The target is a DUF2513 domain-containing protein from Bacillaceae, possibly one domain of it: MKRDMDLIRRIMLEVESMEDTTRLYNVSFDDVPKELVNYHVKLLIDAGLVEGQCLYGTQYSVKSLTWNGHEFLDNAKNPSVWSKTKSFVAEKGGSASMSIMMELVKQFALKQFELE

The starting design is a 68-residue minibinder: NNPHGYPLISDSQYEKTMELIRMLFIFFFDSPEIQAILDDLKRATEDKNLDLVKLYLRILIAAMERMQ

Folding the sequences together gives this model.
Amino acid sequence: MKRDMDLIRRIMLEVESMEDTTRLYNVSFDDVPKELVNYHVKLLIDAGLVEGQCLYGTQYSVKSLTWNGHEFLDNAKNPSVWSKTKSFVAEKGGSASMSIMMELVKQFALKQFELE
Amino acid sequence: NNPHGYPLISDSQYEKTMELIRMLFIFFFDSPEIQAILDDLKRATEDKNLDLVKLYLRILIAAMERMQ
């Protein structure tokens, strides 16, 4: 399964909206396959952005955003930052996205700081 | 006695560098190595230290090249 950055942001917004941070919740969306949501919840827990746990070896449930999760989401809520970041992230999250992002950084360094 | 102080980045360079740093924190959210370099670049940018900003941009580019 591939990383979907829009789905990550959507999941984190849902987790942020939860009022009771002491309960486990199963995030789901009617328009997204449950297995895809579950995979992304796993990624977020493994990255330390969301506090949660795996139930029955197959279901990843959420409690709350971690401190780093809040920081990530605050950046992701910036429309300019998010739009620009998405324009450089391929849906497959592979070497093409890395090459594009590295070229962006190289061109930035050259343009802003004359750094070769 | 005291050598030259470090040259400063402009306000425009500061704003654009901070924007780049924010984008890269999102893109590399799962890379501790890149996150650490971005922390250093952020501190250099907050200090407006041109020499350190250039240094950490080079280190960042080199780290990204190794990840390919």
């Amino acid at each position: 399964m591939k990383r979907d950055m829009d789905l990550i942001r959507r999941i984190m917004l849902e987790v942020e909206s939860m009022e009771d941070t002491t309960r486990l919740y199963n995030v789901s969306f009617d328009d997204v396959p449950k297995e895809l949501v579950n995979y992304h919840v796993k990624l977020l827990i493994d990255a330390g952005l969301v506090e949660g746990q795996c139930l029955y070896g197959t279901q990843y449930s959420v409690k709350s955003l971690t401190w780093n999760g809040h920081e990530f989401l605050d950046n992701a809520k910036n429309p300019s930052v998010w739009s620009k970041t998405k324009s450089f992230v391929a849906e497959k999250g592979g070497s093409a996205s890395m090459s594009i992002m590295m070229e962006l950084v190289k061109q930035f360094a050259l343009k802003q700081f004359e750094l070769e | 006695n005291n050598p030259h102080g470090y040259p400063l980045i402009s306000d425009s360079q500061y704003e654009k560098t901070m924007e780049l740093i924010r984008m890269l924190f999102i893109f590399f959210f799962d890379s501790p190595e890149i996150q650490a370099i971005l922390d250093d670049l952020k501190r250099a940018t907050e200090d407006k230290n041109l020499d350190l900003v250039k240094l950490y941009l080079r280190i960042l580019i080199a780290a990204m090249e190794r990840m390919q």

The site is largely helical and hydrophobic, running from the target's Phe72 past Met101 to Phe113, with charges at Arg3, Glu71, Lys84 and Lys106. The binder faces it with helices 1 and 3 and the loop following helix 1. Every structure and every shift in binding here is computed, and none has been checked by measurement. Each design is compared with the parent, the best design so far, and all substitutions are in the binder.

## Design 1

What does I26Y+E65L do, when Ile26 rests against the target's Phe72 and Trp82, and Glu65 pairs with its Lys106? Computed binding holds level, and the parent stays. Tyr26 trades Trp82 for Val81, and Leu65 loses the salt bridge, which seems dispensable here.

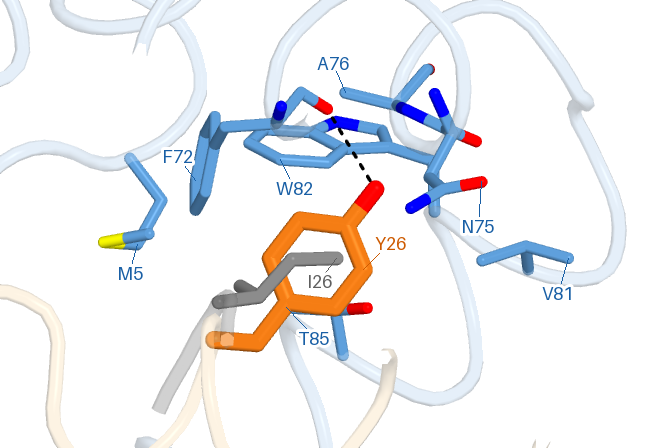
I26Y near the target's Phe72, Val81 and Trp82, with the old side chain gray, the new one orange and target residues blue. In every panel, a dashed line is a polar contact in that particular model; the text follows the consensus of the predictions, so the two can differ.

## Design 2

Binder Glu19 pairs with the target's Lys84, while Leu24 and Phe28 meet its Met101. What follows from E19D+L24A+F28L? Computed binding hardly moves, so the parent remains. Asp19 keeps the salt bridge and Leu28 the packing, perhaps enough to cover for Ala24, which only grazes Met101.

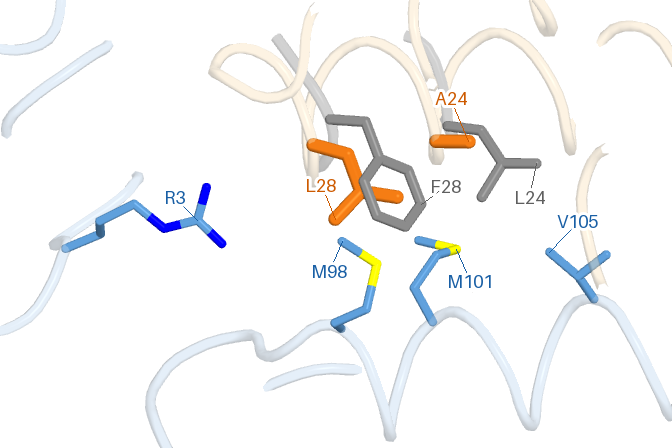
F28L and L24A beside the target's Met98, Met101 and Val105.

## Design 3

How does L20W+L50V fare, with Leu20 lying on the target's Phe108 and Leu50 on its Phe113? Computed binding goes down sharply, and the design is dropped. No reliable pose emerges, so crowding by tryptophan or lost reach with valine can only be guessed at.

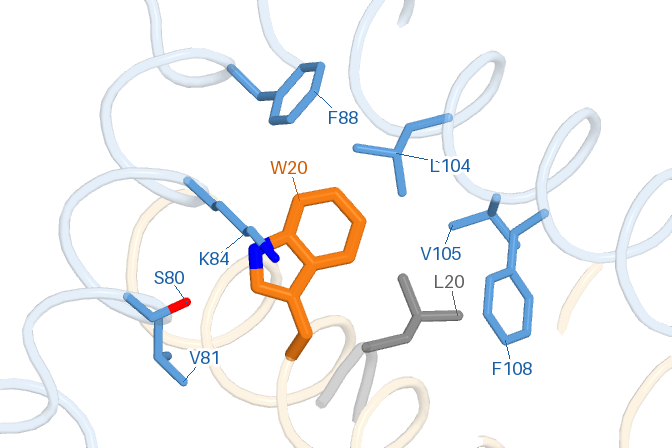
L20W laid onto the parent's pose, near the target's Leu104, Val105 and Phe108.

## Design 4

Gln13 hydrogen-bonds to the backbone of the target's Gln112, and Arg58 leans on its Leu115. What about Q13Y+R58M? The parent stays, as computed binding goes down. Tyr13 packs on the target's Phe108 and Met58 on Phe113, but the hydrogen bond disappears and binder Ile9, Leu50 and Val53 leave Phe113, probably a poor exchange.

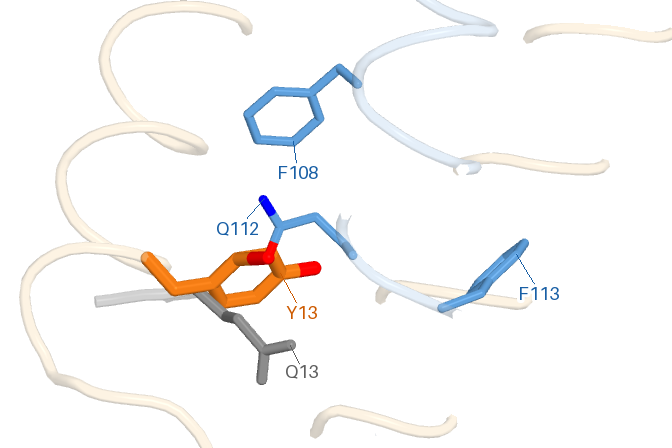
Q13Y with the target's Phe108, Gln112 and Phe113.

## Design 5

Neither Phe25 nor Asn49 steadily touches the target. Can F25K+N49H matter? Computed binding goes up, and this becomes the parent. His49 makes no steady contact, while Lys25 brushes the target's Glu71, Phe72 and Asn75. A positive charge near Glu71 plausibly helps, though neither substitution is tested alone.

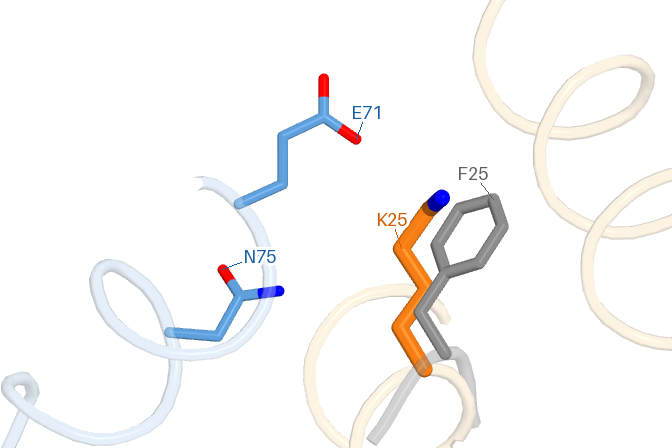
F25K near the target's Glu71 and Asn75.

## Design 6

What happens with Q13Y+I26W+Q68T, given that Gln13 and Gln68 hydrogen-bond to the target's Gln112 and Ser99, and Ile26 sits against its Trp82? Computed binding goes far down, leaving the parent in place. The pose is too uncertain to read. Tryptophan may overfill a spot that tolerated tyrosine, but either glutamine could also be missed.

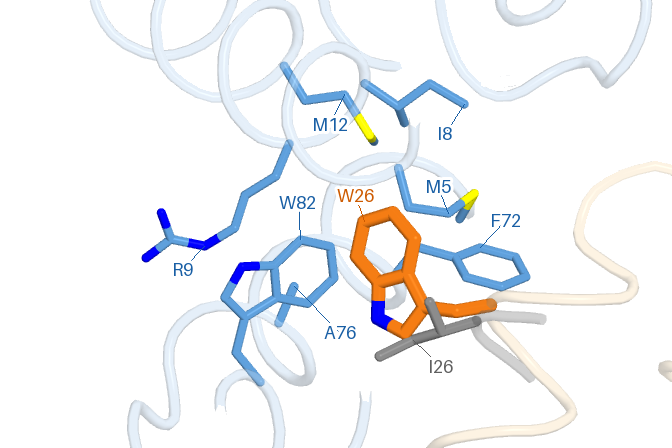
I26W among the target's Met5, Phe72 and Trp82.

## Design 7

Leu20 covers the target's Phe108, and Arg58 its Leu115. Where does L20N+R58Y lead? Down goes computed binding, and the parent is kept. Asn20 still meets Phe108, but a polar amide likely suits that ring less well, and Tyr58 scarcely reaches Leu115.

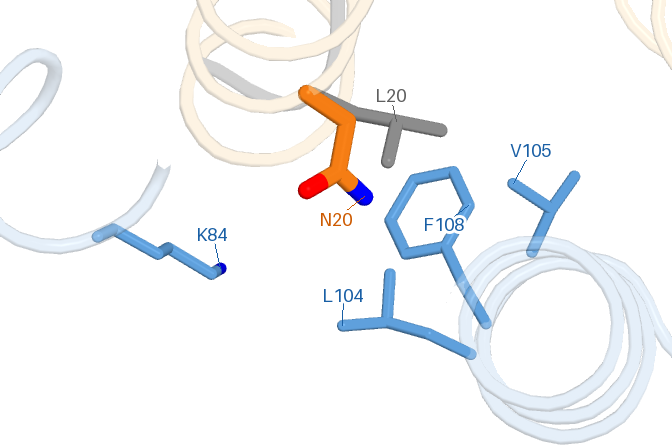
L20N facing the target's Leu104, Val105 and Phe108.

## Design 8

How about M23R+F27M, where Met23 lies on the target's Lys84 and Phe88, and Phe27 nestles among its Val89, Ser97 and Met101? Computed binding goes down, and neither substitution is kept. Arg23 brings positive charge beside Lys84, whose salt bridge to binder Glu19 vanishes, and Met27 leaves Val89 and Ser97. Repulsion and poorer fit may both contribute.

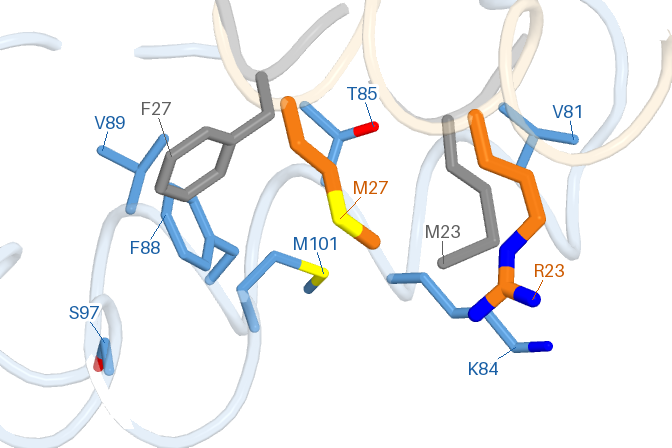
F27M and M23R near the target's Lys84, Phe88 and Met101.

## Design 9

Besides Phe27 in its pocket, the binder has Asp39 near the target's like-charged Glu71 and Val53 on its Phe113. What does F27Y+D39S+V53I bring? The parent stands, because computed binding goes down. Ser39 removes the charge conflict and Ile53 keeps Phe113. Tyr27 hydrogen-bonds to the backbone of the target's Ala96 but leaves Phe88 and Met98, so its hydroxyl may unsettle the packing.

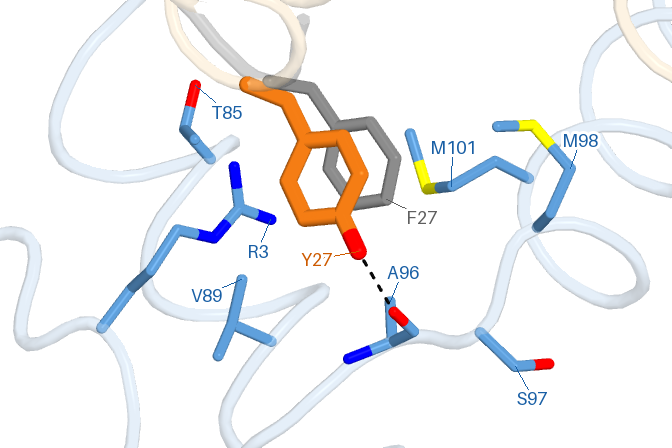
F27Y with the target's Val89, Ala96 and Met101.

## Design 10

In the binder's loop, Phe29 sits among the target's Met5, Ile8, Ala47, Leu49 and Phe72, and Asp30 pairs with its Arg3. What is the effect of F29A+D30L? Computed binding goes down, and the design is set aside. Ala29 retains only Phe72. Leu30 finds the target's Leu43 and Leu44, apparently too little to replace a buried ring and a salt bridge.

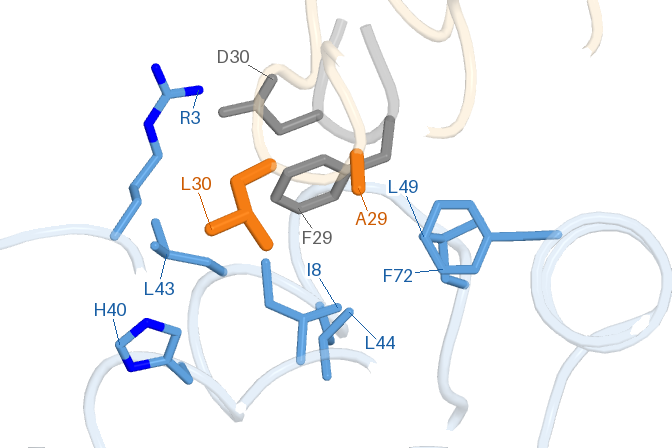
F29A and D30L near the target's Arg3, Ile8, Leu44 and Phe72.

## Design 11

What comes of F28V+L57V, with Phe28 on the target's Met98 and Leu57 against its Phe108, Phe113 and Leu115? The parent survives as computed binding goes down. Val28 shifts to the target's Met101, and Val57 loses both rings, suggesting that valine is too short there.

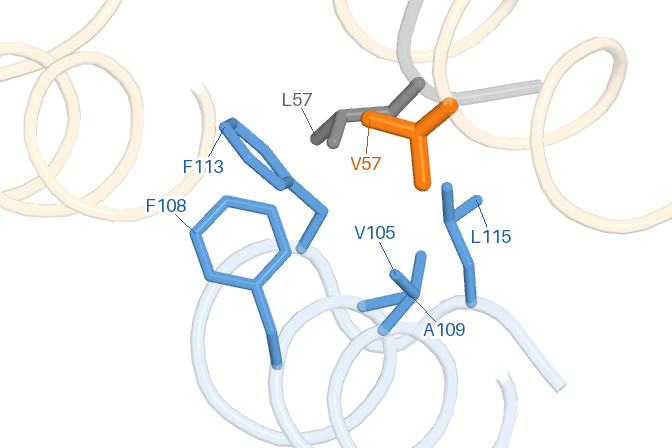
L57V facing the target's Phe108, Ala109, Phe113 and Leu115.

## Design 12

Leu8 has no steady partner, whereas Phe27 touches the target's Phe88, Val89 and Met101. How does L8Q+F27Y turn out? Computed binding goes down, with no change of parent. Gln8 stays clear of the target, and Tyr27 hydrogen-bonds to its Met98 backbone but again leaves Phe88. Tyrosine, shared with design 9, is the likelier cause.

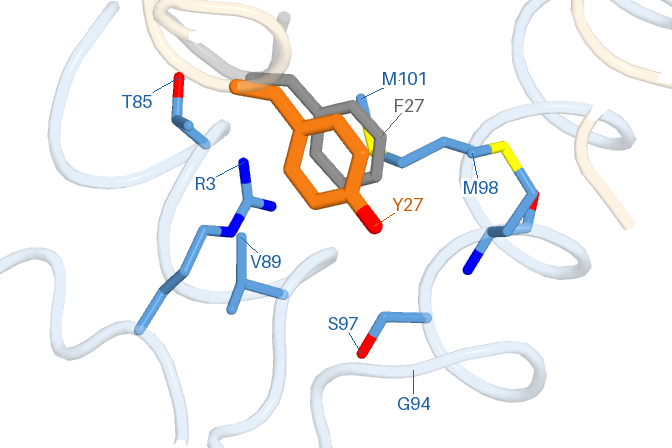
F27Y with the target's Val89, Ser97 and Met98.

## Design 13

What of G5N+Q35M+V53I, where only Val53 touches the target, at Phe113? Computed binding goes up, giving a new parent. Ile53 keeps that contact and may fill the space better, while Asn5 and Met35 make none. Since V53I also appeared in design 9, the contacts do not settle the cause.

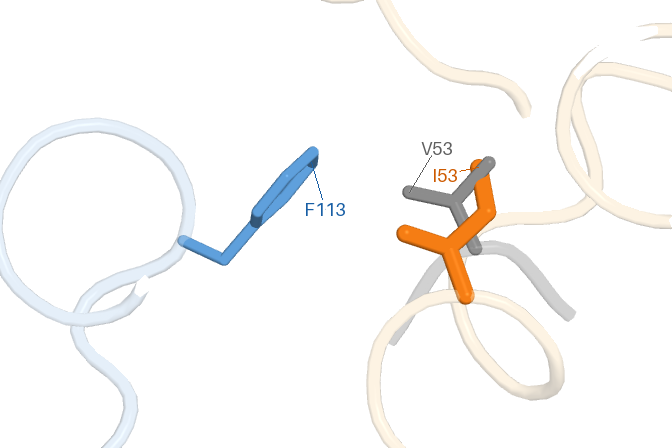
V53I against the target's Phe113.

## Design 14

Asn2 and Glu46 lack steady target contacts, and Leu50 rests on the target's Phe113. What does N2P+E46K+L50Y change? This design takes over as parent, since computed binding goes up. Tyr50 both packs on Phe113 and hydrogen-bonds to its backbone. That is a plausible reason, although Pro2 and Lys46 could act indirectly.

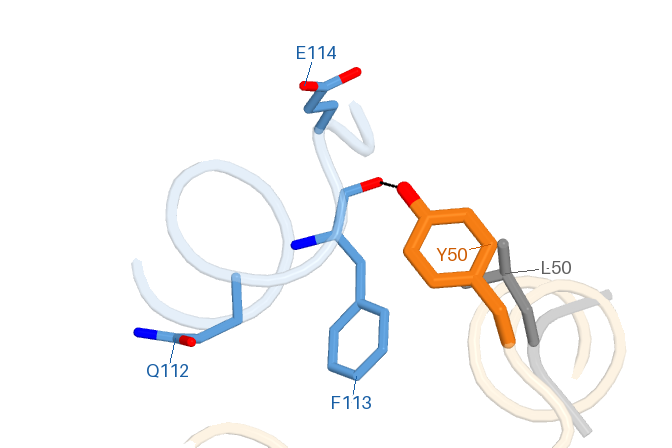
L50Y beside the target's Gln112, Phe113 and Glu114.

## Design 15

Binder Glu19 and Lys25 now form salt bridges with the target's Lys84 and Glu71, and Arg58 meets its Leu115. Where does E19Q+K25M+R58K land? Computed binding goes down steeply, and the parent is retained. All three new side chains merely skim the target. Losing both bridges probably matters, though design 1 lost the Lys84 pair without apparent cost.

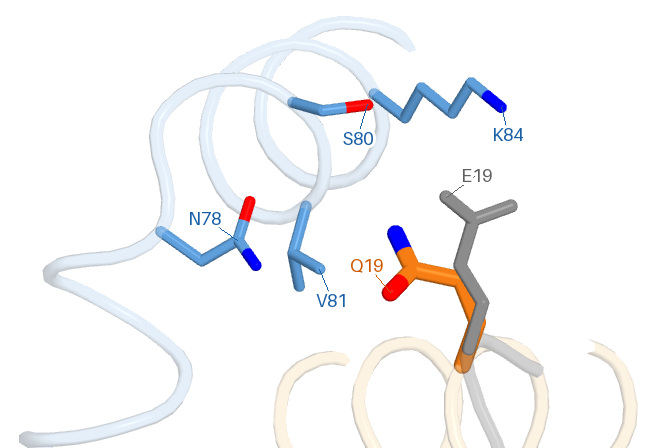
E19Q near the target's Ser80, Val81 and Lys84.

## Design 16

What happens under Q13F+L20F+K25A, with Gln13 bonded to the target's Gln112, Leu20 on its Phe108 and Lys25 paired with its Glu71? Computed binding goes a long way down, so the parent holds. Phe13 and Phe20 add packing, but the hydrogen bond is gone, and Glu71 loses both Lys25 and binder Lys42. Extra hydrophobic contact seemingly cannot replace those polar links.

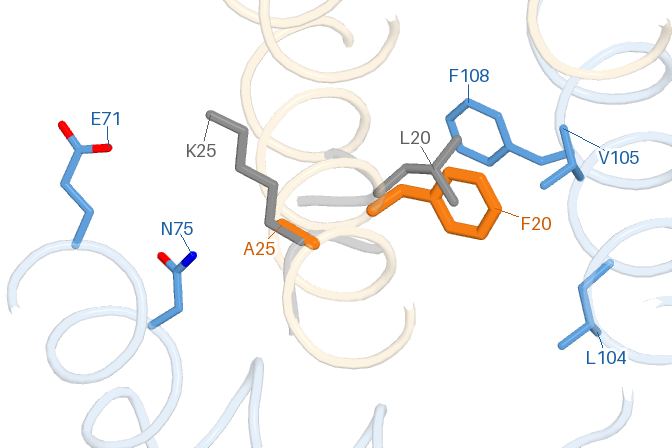
L20F and K25A with the target's Glu71, Leu104 and Phe108.

## Design 17

Phe27 and Phe29 occupy hydrophobic hollows by the target's Met101 and Phe72. How does F27R+F29K do? Computed binding goes down heavily, and the parent stays. Arg27 hydrogen-bonds to the target's Ser97 and Asp46 backbone, but Lys29 has no steady contact. Charged groups are presumably too costly to bury here.

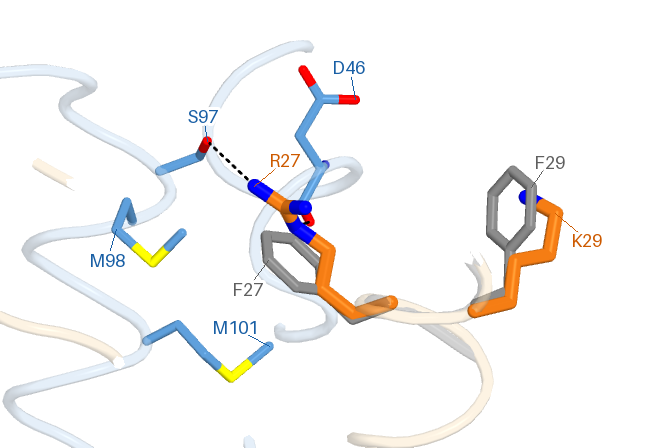
F27R and F29K near the target's Asp46, Ser97 and Met101, with the old binder laid onto the new pose.

## What the target wants

Design 14 is the best overall, with a confidently modelled interface and computed binding far above the start. It carries N2P+G5N+F25K+Q35M+E46K+N49H+L50Y+V53I: NPPHNYPLISDSQYEKTMELIRMLKIFFFDSPEIMAILDDLKRATKDKHYDLIKLYLRILIAAMERMQ

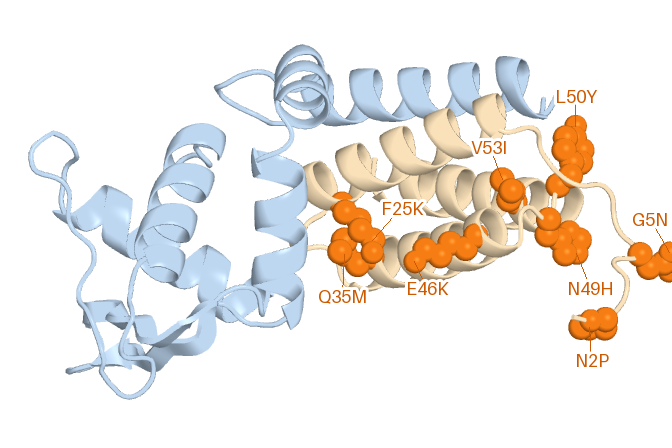
The final complex, with the target pale blue, the binder pale orange and side chains that differ from the start as orange spheres.

The predictions favor a hydrophobic center, with binder Phe27 by the target's Val89 and Met101, Phe29 by its Ile8 and Phe72, Met23 on its Phe88 and Leu20 on its Phe108. Around the target's Phe113, they favor binder Tyr50, Ile53 and Leu57. At the edges they favor Lys25 facing the target's Glu71, an acid at 19 facing its Lys84, Asp30 facing its Arg3 and Gln13 bonding to its Gln112 backbone. Binder positions 24, 28 and 65 appear more forgiving.

Computed binding goes down in designs that replace Phe27, even with tyrosine, remove the ring at 29, put arginine beside the target's Lys84, shorten Leu57, or replace Gln13, Leu20 or Arg58. Because substitutions always came in groups, each of these preferences remains an inference.